The target was an HMA domain-containing protein from a Verrucomicrobiota bacterium.

Target sequence: MDDEAKNLSGAEEYVSLSIEITKPIDPKTEKNIREAVEKADGILDDSLHLTEKTITICYDPVRLGKDEVVNLLKQAGAEFDSVQADRAPLL

Starting nanobody, numbered sequentially: QVQLVESGGGLVQAGGSLRLSCAASGSDITIFAAGWYRQAPGKQREVVATSISERTLKYADSVKGRFTISRDNDKNTVDLQMNNLKPEDTADYYCRAEIIVGDSPAEPYWGQGTQVTVSS

Structure prediction before any mutation:
Amino acid sequence: MDDEAKNLSGAEEYVSLSIEITKPIDPKTEKNIREAVEKADGILDDSLHLTEKTITICYDPVRLGKDEVVNLLKQAGAEFDSVQADRAPLL
Amino acid sequence: QVQLVESGGGLVQAGGSLRLSCAASGSDITIFAAGWYRQAPGKQREVVATSISERTLKYADSVKGRFTISRDNDKNTVDLQMNNLKPEDTADYYCRAEIIVGDSPAEPYWGQGTQVTVSS
């Protein structure tokens, strides 16, 4: 029953957003990012991927805007220069 | 350079099974979001299955319960297990994956496709 509330069956597209961070993420900031992402409506479940230099995440563009996702990450403590967003087709 | 290569297509009788595999080549890569698509002659390409993550999966209504998308991160593959195949499943099947190389942003790639023909 979790497929209707969180899945892609109702969305025609999703957005993959990557940001290049300027400061390595310490464990406290990582925890804050994961908690903020988990609480946000419109972030696709388990889509957060962290490397030493990038944060990559998927969201539903009907529920969230790019600026909202960027602000969510900034408020959680991410520091970054550039943002790259690609809309992915569901056909 | 990163490449996606599909394999596993072929001719199969209705009711049969096939397993498609999409292999991502390259050093220090991670498969992020990935999916399988299909295109029958004269039709638009349609999504069959999407894996946003290991646990966040989406299926087209026409394939739910018959097809399963899965990943093997050690082999850098995204597979589509197709069971109980029907003639209407006949199409070219394409893999699409967003690939992260090292610490770079994710970039989308398409495979060249593999043909599936289901005979009555």

Every structure and binding effect described here was predicted by computation, not measured.

The first candidate, p.Asp103Gly, lowered predicted binding relative to the starting design. In the binder's CDR3, Asp103 had hydrogen-bonded to target Thr51 and the backbone had bonded to target Thr54, whereas Gly103 only grazed the surface. Losing these bonds probably outweighed any relief from removing a negative charge near target Glu52.

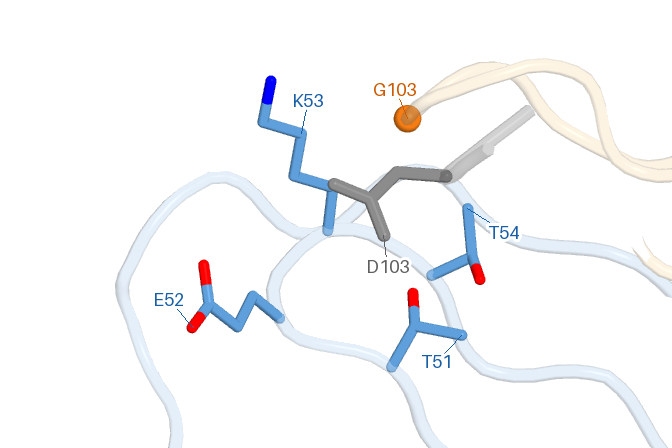
The p.Asp103Gly edit beside target Thr51, Glu52, Lys53 and Thr54, with the old side chain in gray, the new in orange and target residues in blue. The close-ups each come from a single predicted structure, whose polar contacts are dashed; some don't hold up in repeat predictions, and the text doesn't count them.

The CDR1 edit p.Thr30Val made little difference to predicted binding. Threonine and valine have similar shapes and both rested against target His49, suggesting that the hydroxyl was dispensable.

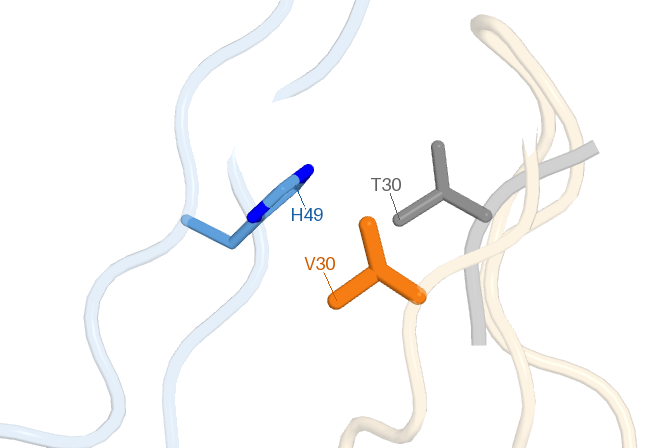
The p.Thr30Val edit beside target His49.

The model suggested that p.Ala33Gln, also in CDR1, left affinity about where it was. Alanine had touched target Tyr14, while the longer glutamine hydrogen-bonded to target Ser16 and met Cys58. One set of contacts apparently replaced another of similar worth.

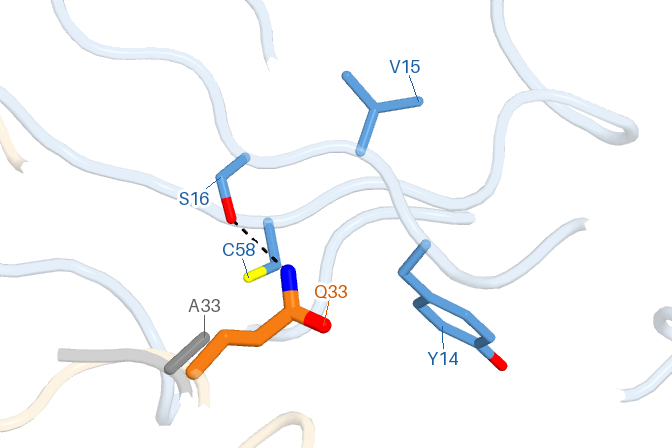
The p.Ala33Gln edit with target Tyr14, Ser16 and Cys58.

The p.Gly102Leu candidate was expected to bind about as well as the running best, still the starting design. Neither residue at this CDR3 position did more than brush target Thr51, so leucine seemingly found nothing to bury itself against. Neighboring Asp103 lost its bond to that threonine at no evident cost.

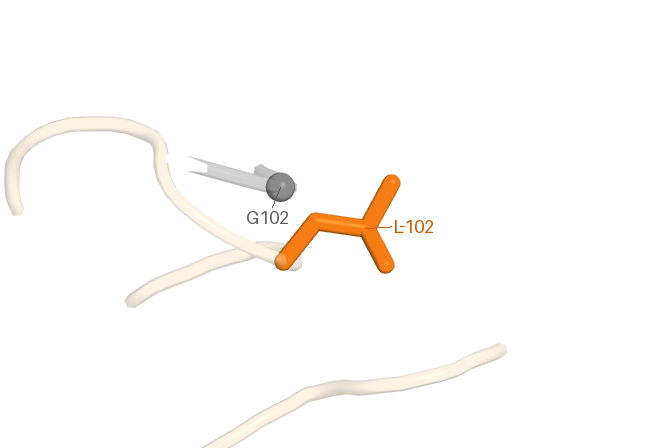
The p.Gly102Leu edit, with no target residue near enough to be drawn.

In silico, affinity declined sharply with p.Phe32Leu/p.Lys58Gln/p.Glu107Leu. Binder Phe32 had lain across target Ser47, His49, Thr56, Ile57 and Cys58; in CDR2, Lys58 had touched target Leu8; and in CDR3, Glu107 had sat near the like charge of target Asp86. The candidate could not be placed reliably on the target. Losing the broad aromatic contact was a plausible cause, but the edits could not be separated.

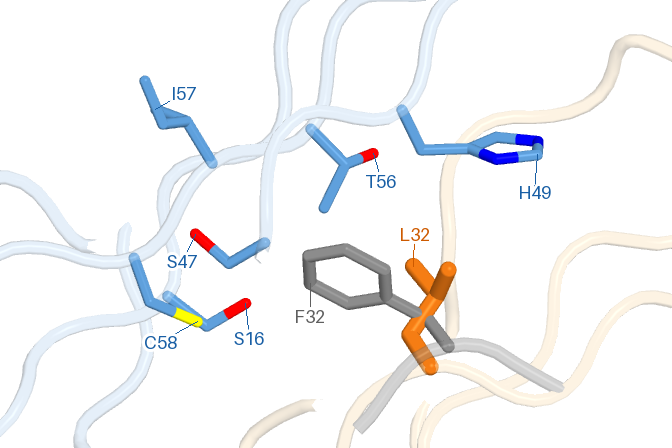
The p.Phe32Leu edit among target Ser47, His49, Thr56, Ile57 and Cys58.

For p.Arg55Lys/p.Asp103Gly/p.Ser104Gly, predicted affinity improved, and this candidate became the running best. In CDR2, the salt bridge from Arg55 to target Asp46 gave way to simple contact. In CDR3, the backbone now hydrogen-bonded to the target: Gly102 to Lys53, Gly103 to Thr51 and Thr54, and Gly104 to Thr54, which serine had scarcely reached. Since p.Asp103Gly alone had been unfavorable, context mattered. Consecutive glycines may have let the loop bend close enough to make these bonds.

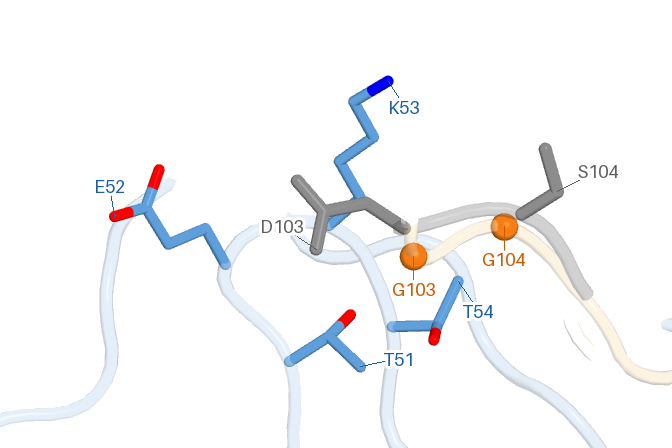
The p.Asp103Gly/p.Ser104Gly edits beside target Thr51, Glu52, Lys53 and Thr54.

With p.Ala33Val, predicted binding rose again, and the edit was carried forward. Valine kept alanine's contact with target Tyr14, and binder Arg96 gained a hydrogen bond to that tyrosine, although binder Ser53 lost one to target Asp46. A compact, branched hydrocarbon probably fitted the ring better than either alanine or polar glutamine.

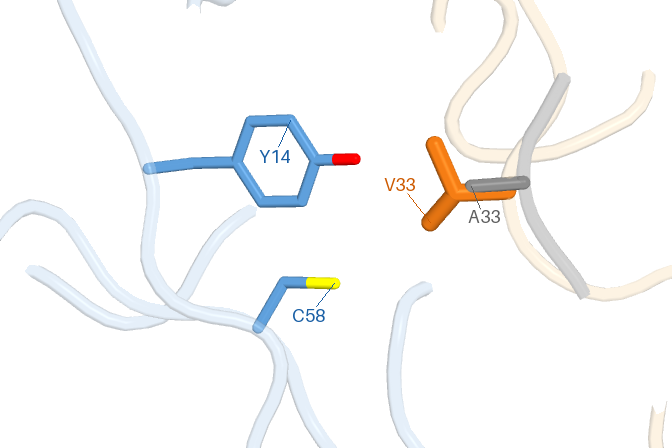
The p.Ala33Val edit beside target Tyr14 and Cys58.

The reversion p.Lys55Arg was neutral for predicted binding, so lysine stayed. Both side chains now made only glancing contact with target Asp46. This suggested that the earlier three-edit gain had come mainly from the glycines.

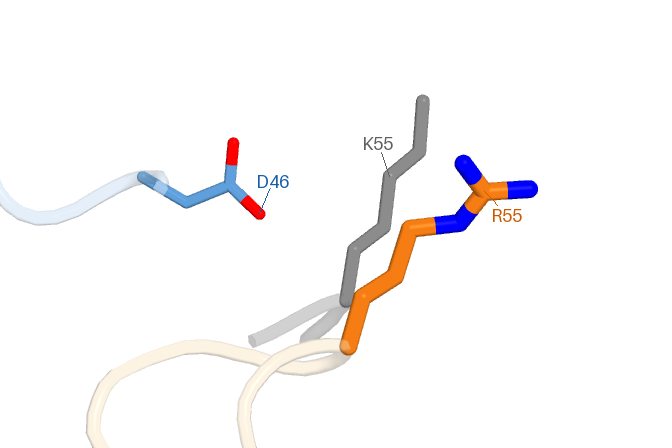
The p.Lys55Arg edit near target Asp46.

The model put affinity far lower after p.Ser53Asp. This CDR2 serine had sat against target Asp46, and the aspartate candidate yielded no dependable binding arrangement. Repulsion from target Asp45 and Asp46 was a likely contributor, perhaps together with crowding.

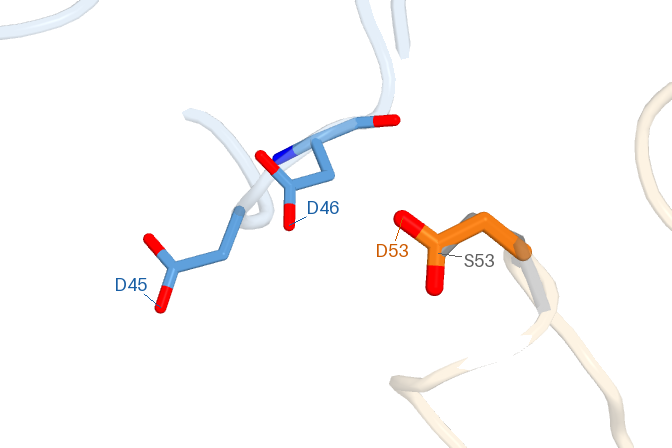
The p.Ser53Asp edit beside target Asp45 and Asp46.

The p.Gly104Pro candidate was expected to bind much less tightly than the running best. Proline touched target Ile19, Glu20 and Thr54, but the backbone bond to Thr54 disappeared, as did that from binder Gly102 to target Lys53. Proline has no amide hydrogen and restricts the backbone, so it probably prevented the loop shape that glycine allowed.

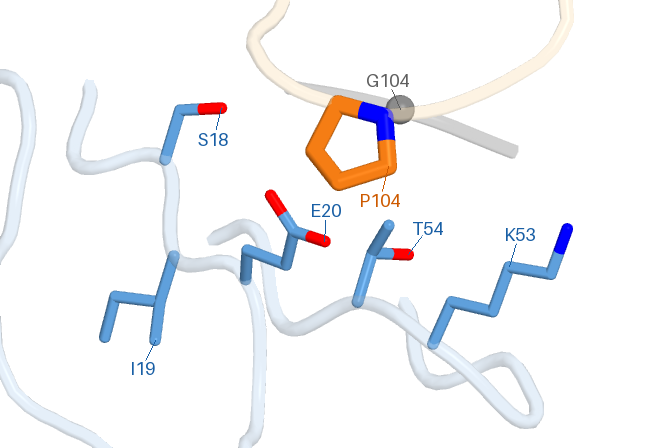
The p.Gly104Pro edit with target Ile19, Glu20, Lys53 and Thr54.

Computed affinity declined with p.Ala106Ser in CDR3. The backbone hydrogen bond to target Ser18 survived, and the only contact lost was between binder Ala60 and target Leu91, which had also vanished harmlessly with p.Lys55Arg. The contacts did not explain this result.

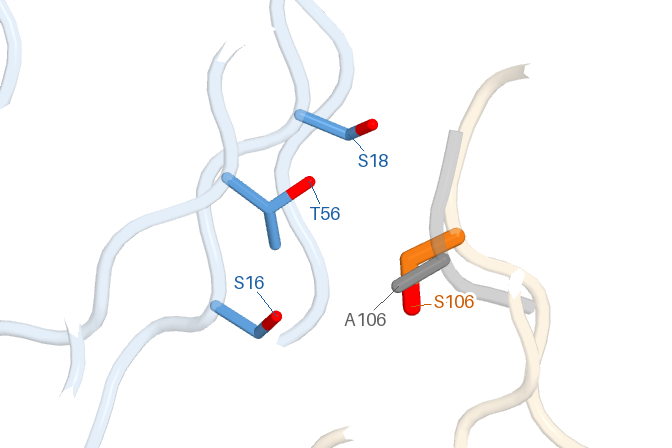
The p.Ala106Ser edit near target Ser16, Ser18 and Thr56.

Predicted affinity also diminished with p.Ile52Phe in CDR2. Isoleucine had nestled against target Leu44, Ser47 and Leu90. Phenylalanine kept Leu44 and reached target Tyr14, Cys58 and Pro89, but the binder shifted, separating its Val33 from Tyr14 and its framework Val47 from target Pro89 and Leu91. The ring was probably too bulky for the existing fit.

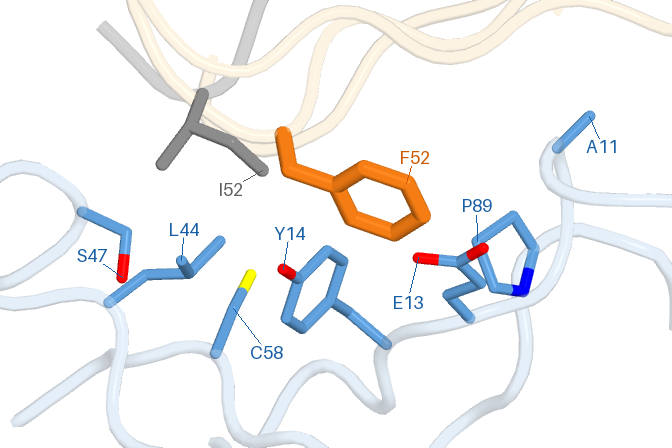
The p.Ile52Phe edit among target Tyr14, Leu44, Ser47, Cys58 and Pro89.

With p.Phe32Met/p.Ile52Val/p.Pro105Ile, modelled binding fell steeply. Of the target residues under Phe32, methionine retained only His49 and Thr56. Val52 no longer reached target Leu90, and in CDR3, Ile105 met target Ser18 where proline had met Gln84. Backbone bonds from binder Gly102 and Gly103 to target Lys53 and Thr51 were also lost. Thinner packing and a disturbed loop could both have contributed.

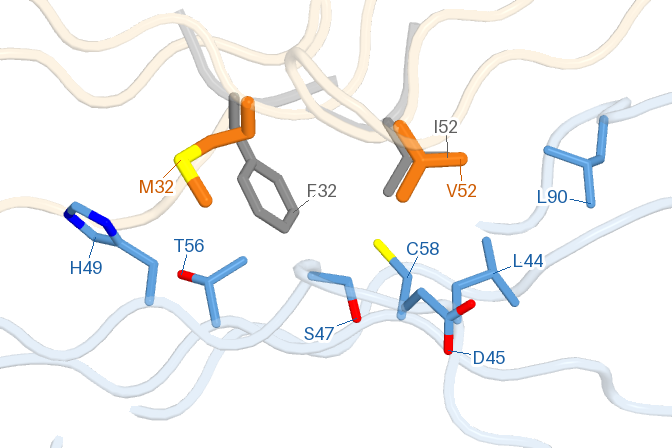
The p.Phe32Met/p.Ile52Val edits with target Leu44, Ser47, His49, Thr56, Cys58 and Leu90.

The combination p.Lys58Ile/p.Arg96Ser/p.Ile100Trp was a large loss for predicted binding. In the running best, Lys58 lay against target Leu90 and Leu91, Arg96 bonded to target Tyr14 and formed a salt bridge with Asp86, and Ile100 touched target His49. No trustworthy complex emerged for the candidate. Removing arginine's polar links or crowding His49 with tryptophan might have been responsible, but neither edit was tested alone.

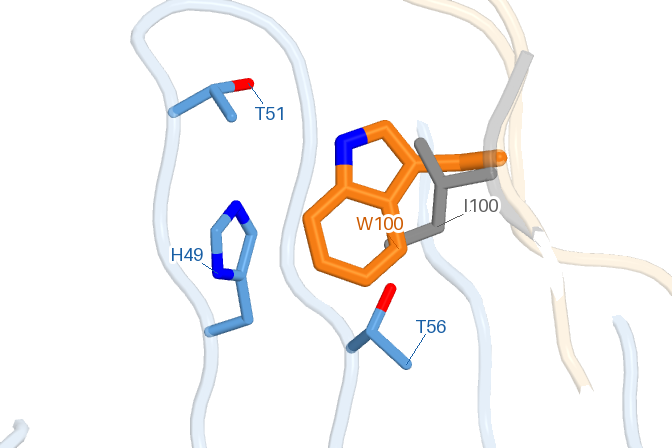
The p.Ile100Trp edit near target His49, Thr51 and Thr56.

The model suggested that p.Lys58Tyr raised affinity, and this candidate became the running best. Tyrosine met the same target residues as lysine, Leu90 and Leu91, while binder Thr56 gained contact with target Asp45. A broad aromatic face probably covered the leucines better than a flexible, charged chain.

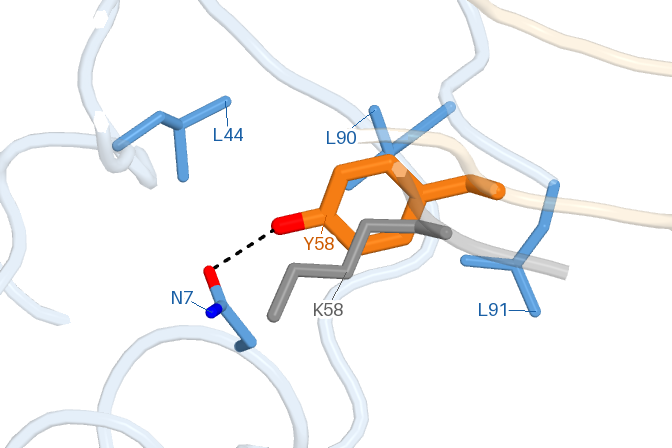
The p.Lys58Tyr edit with target Leu44, Leu90 and Leu91.

The p.Phe32Trp/p.Tyr58Ile/p.Ile100Leu candidate was expected to bind less tightly than the running best. Trp32 hydrogen-bonded to the backbone of target Ser47 and reached Ser16, but gave up His49. Leu100 kept target His49 and added Thr54. Ile58 held target Leu90 without Leu91, and binder Thr50 and Ile52 lost their hold on Leu90. A looser grip on the target's tail was one possible explanation, though no single edit could be blamed.

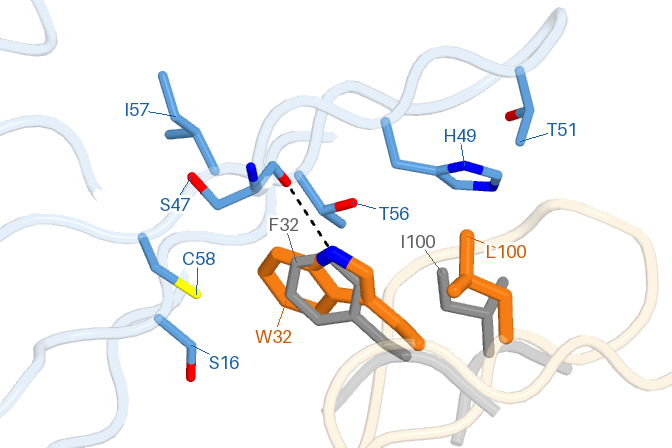
The p.Phe32Trp/p.Ile100Leu edits with target Ser16, Ser47, His49, Thr56 and Cys58.

In silico, affinity dropped greatly with p.Ser53Arg. Arginine kept serine's contact with target Asp46 and added hydrogen bonds to target His49 and the backbone of Asp46 and Leu48. However, binder Thr56 lost its packing on target Asp45 and its bond to Asp46, and binder Ile52 left target Leu90. Because both charges fared badly here, the position seemed to need a small, neutral residue that left its neighbors undisturbed.

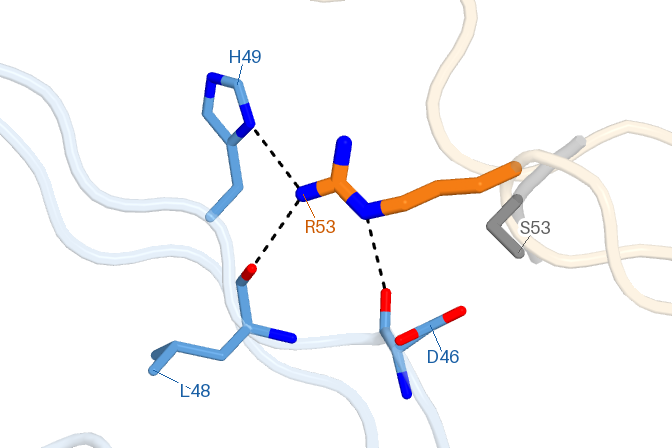
The p.Ser53Arg edit beside target Asp46, Leu48 and His49.

The best design overall carried p.Ala33Val/p.Arg55Lys/p.Lys58Tyr/p.Asp103Gly/p.Ser104Gly. It was predicted to bind far better than the starting nanobody, with a confidently modelled interface.

Final sequence: QVQLVESGGGLVQAGGSLRLSCAASGSDITIFVAGWYRQAPGKQREVVATSISEKTLYYADSVKGRFTISRDNDKNTVDLQMNNLKPEDTADYYCRAEIIVGGGPAEPYWGQGTQVTVSS

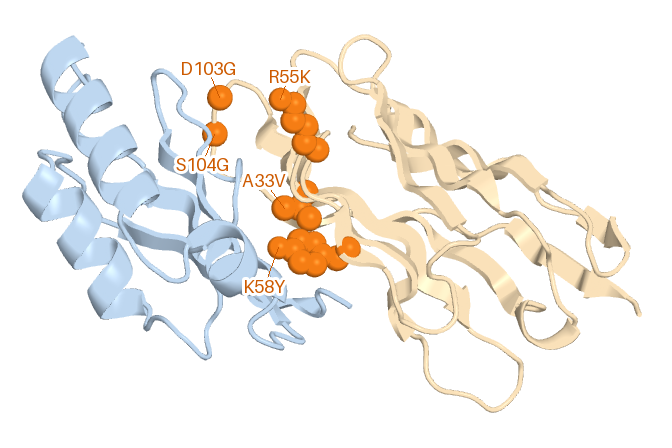
The whole final complex, with the target in pale blue, the binder in pale orange and side chains that differ from the start as orange spheres.

The predictions favored a binder with well-fitted nonpolar side chains: Val33 against target Tyr14, Ile52 against target Leu44, Ser47 and Leu90, and Tyr58 over the target's terminal leucines. Binder Phe32 spanned the surface from target Ser47 and His49 to Cys58, while Arg96 and Glu98 bonded to target Tyr14. Keeping these three appeared prudent, although Phe32 and Arg96 were replaced only in combinations and Glu98 was never edited.

In CDR3, the predictions favored glycine at both 103 and 104, with the backbone bonding to target Thr51, Lys53 and Thr54, and alanine at 106 beside target Ser18. Binder position 53 did best as a small, uncharged serine, whereas 30, 55 and 102 tolerated the substitutions tried. The changes to avoid were a charged residue at 53, a bulky ring at 52, proline at 104, serine at 106 and glycine at 103 alone. Added contacts did not help when they came at the expense of the surrounding fit.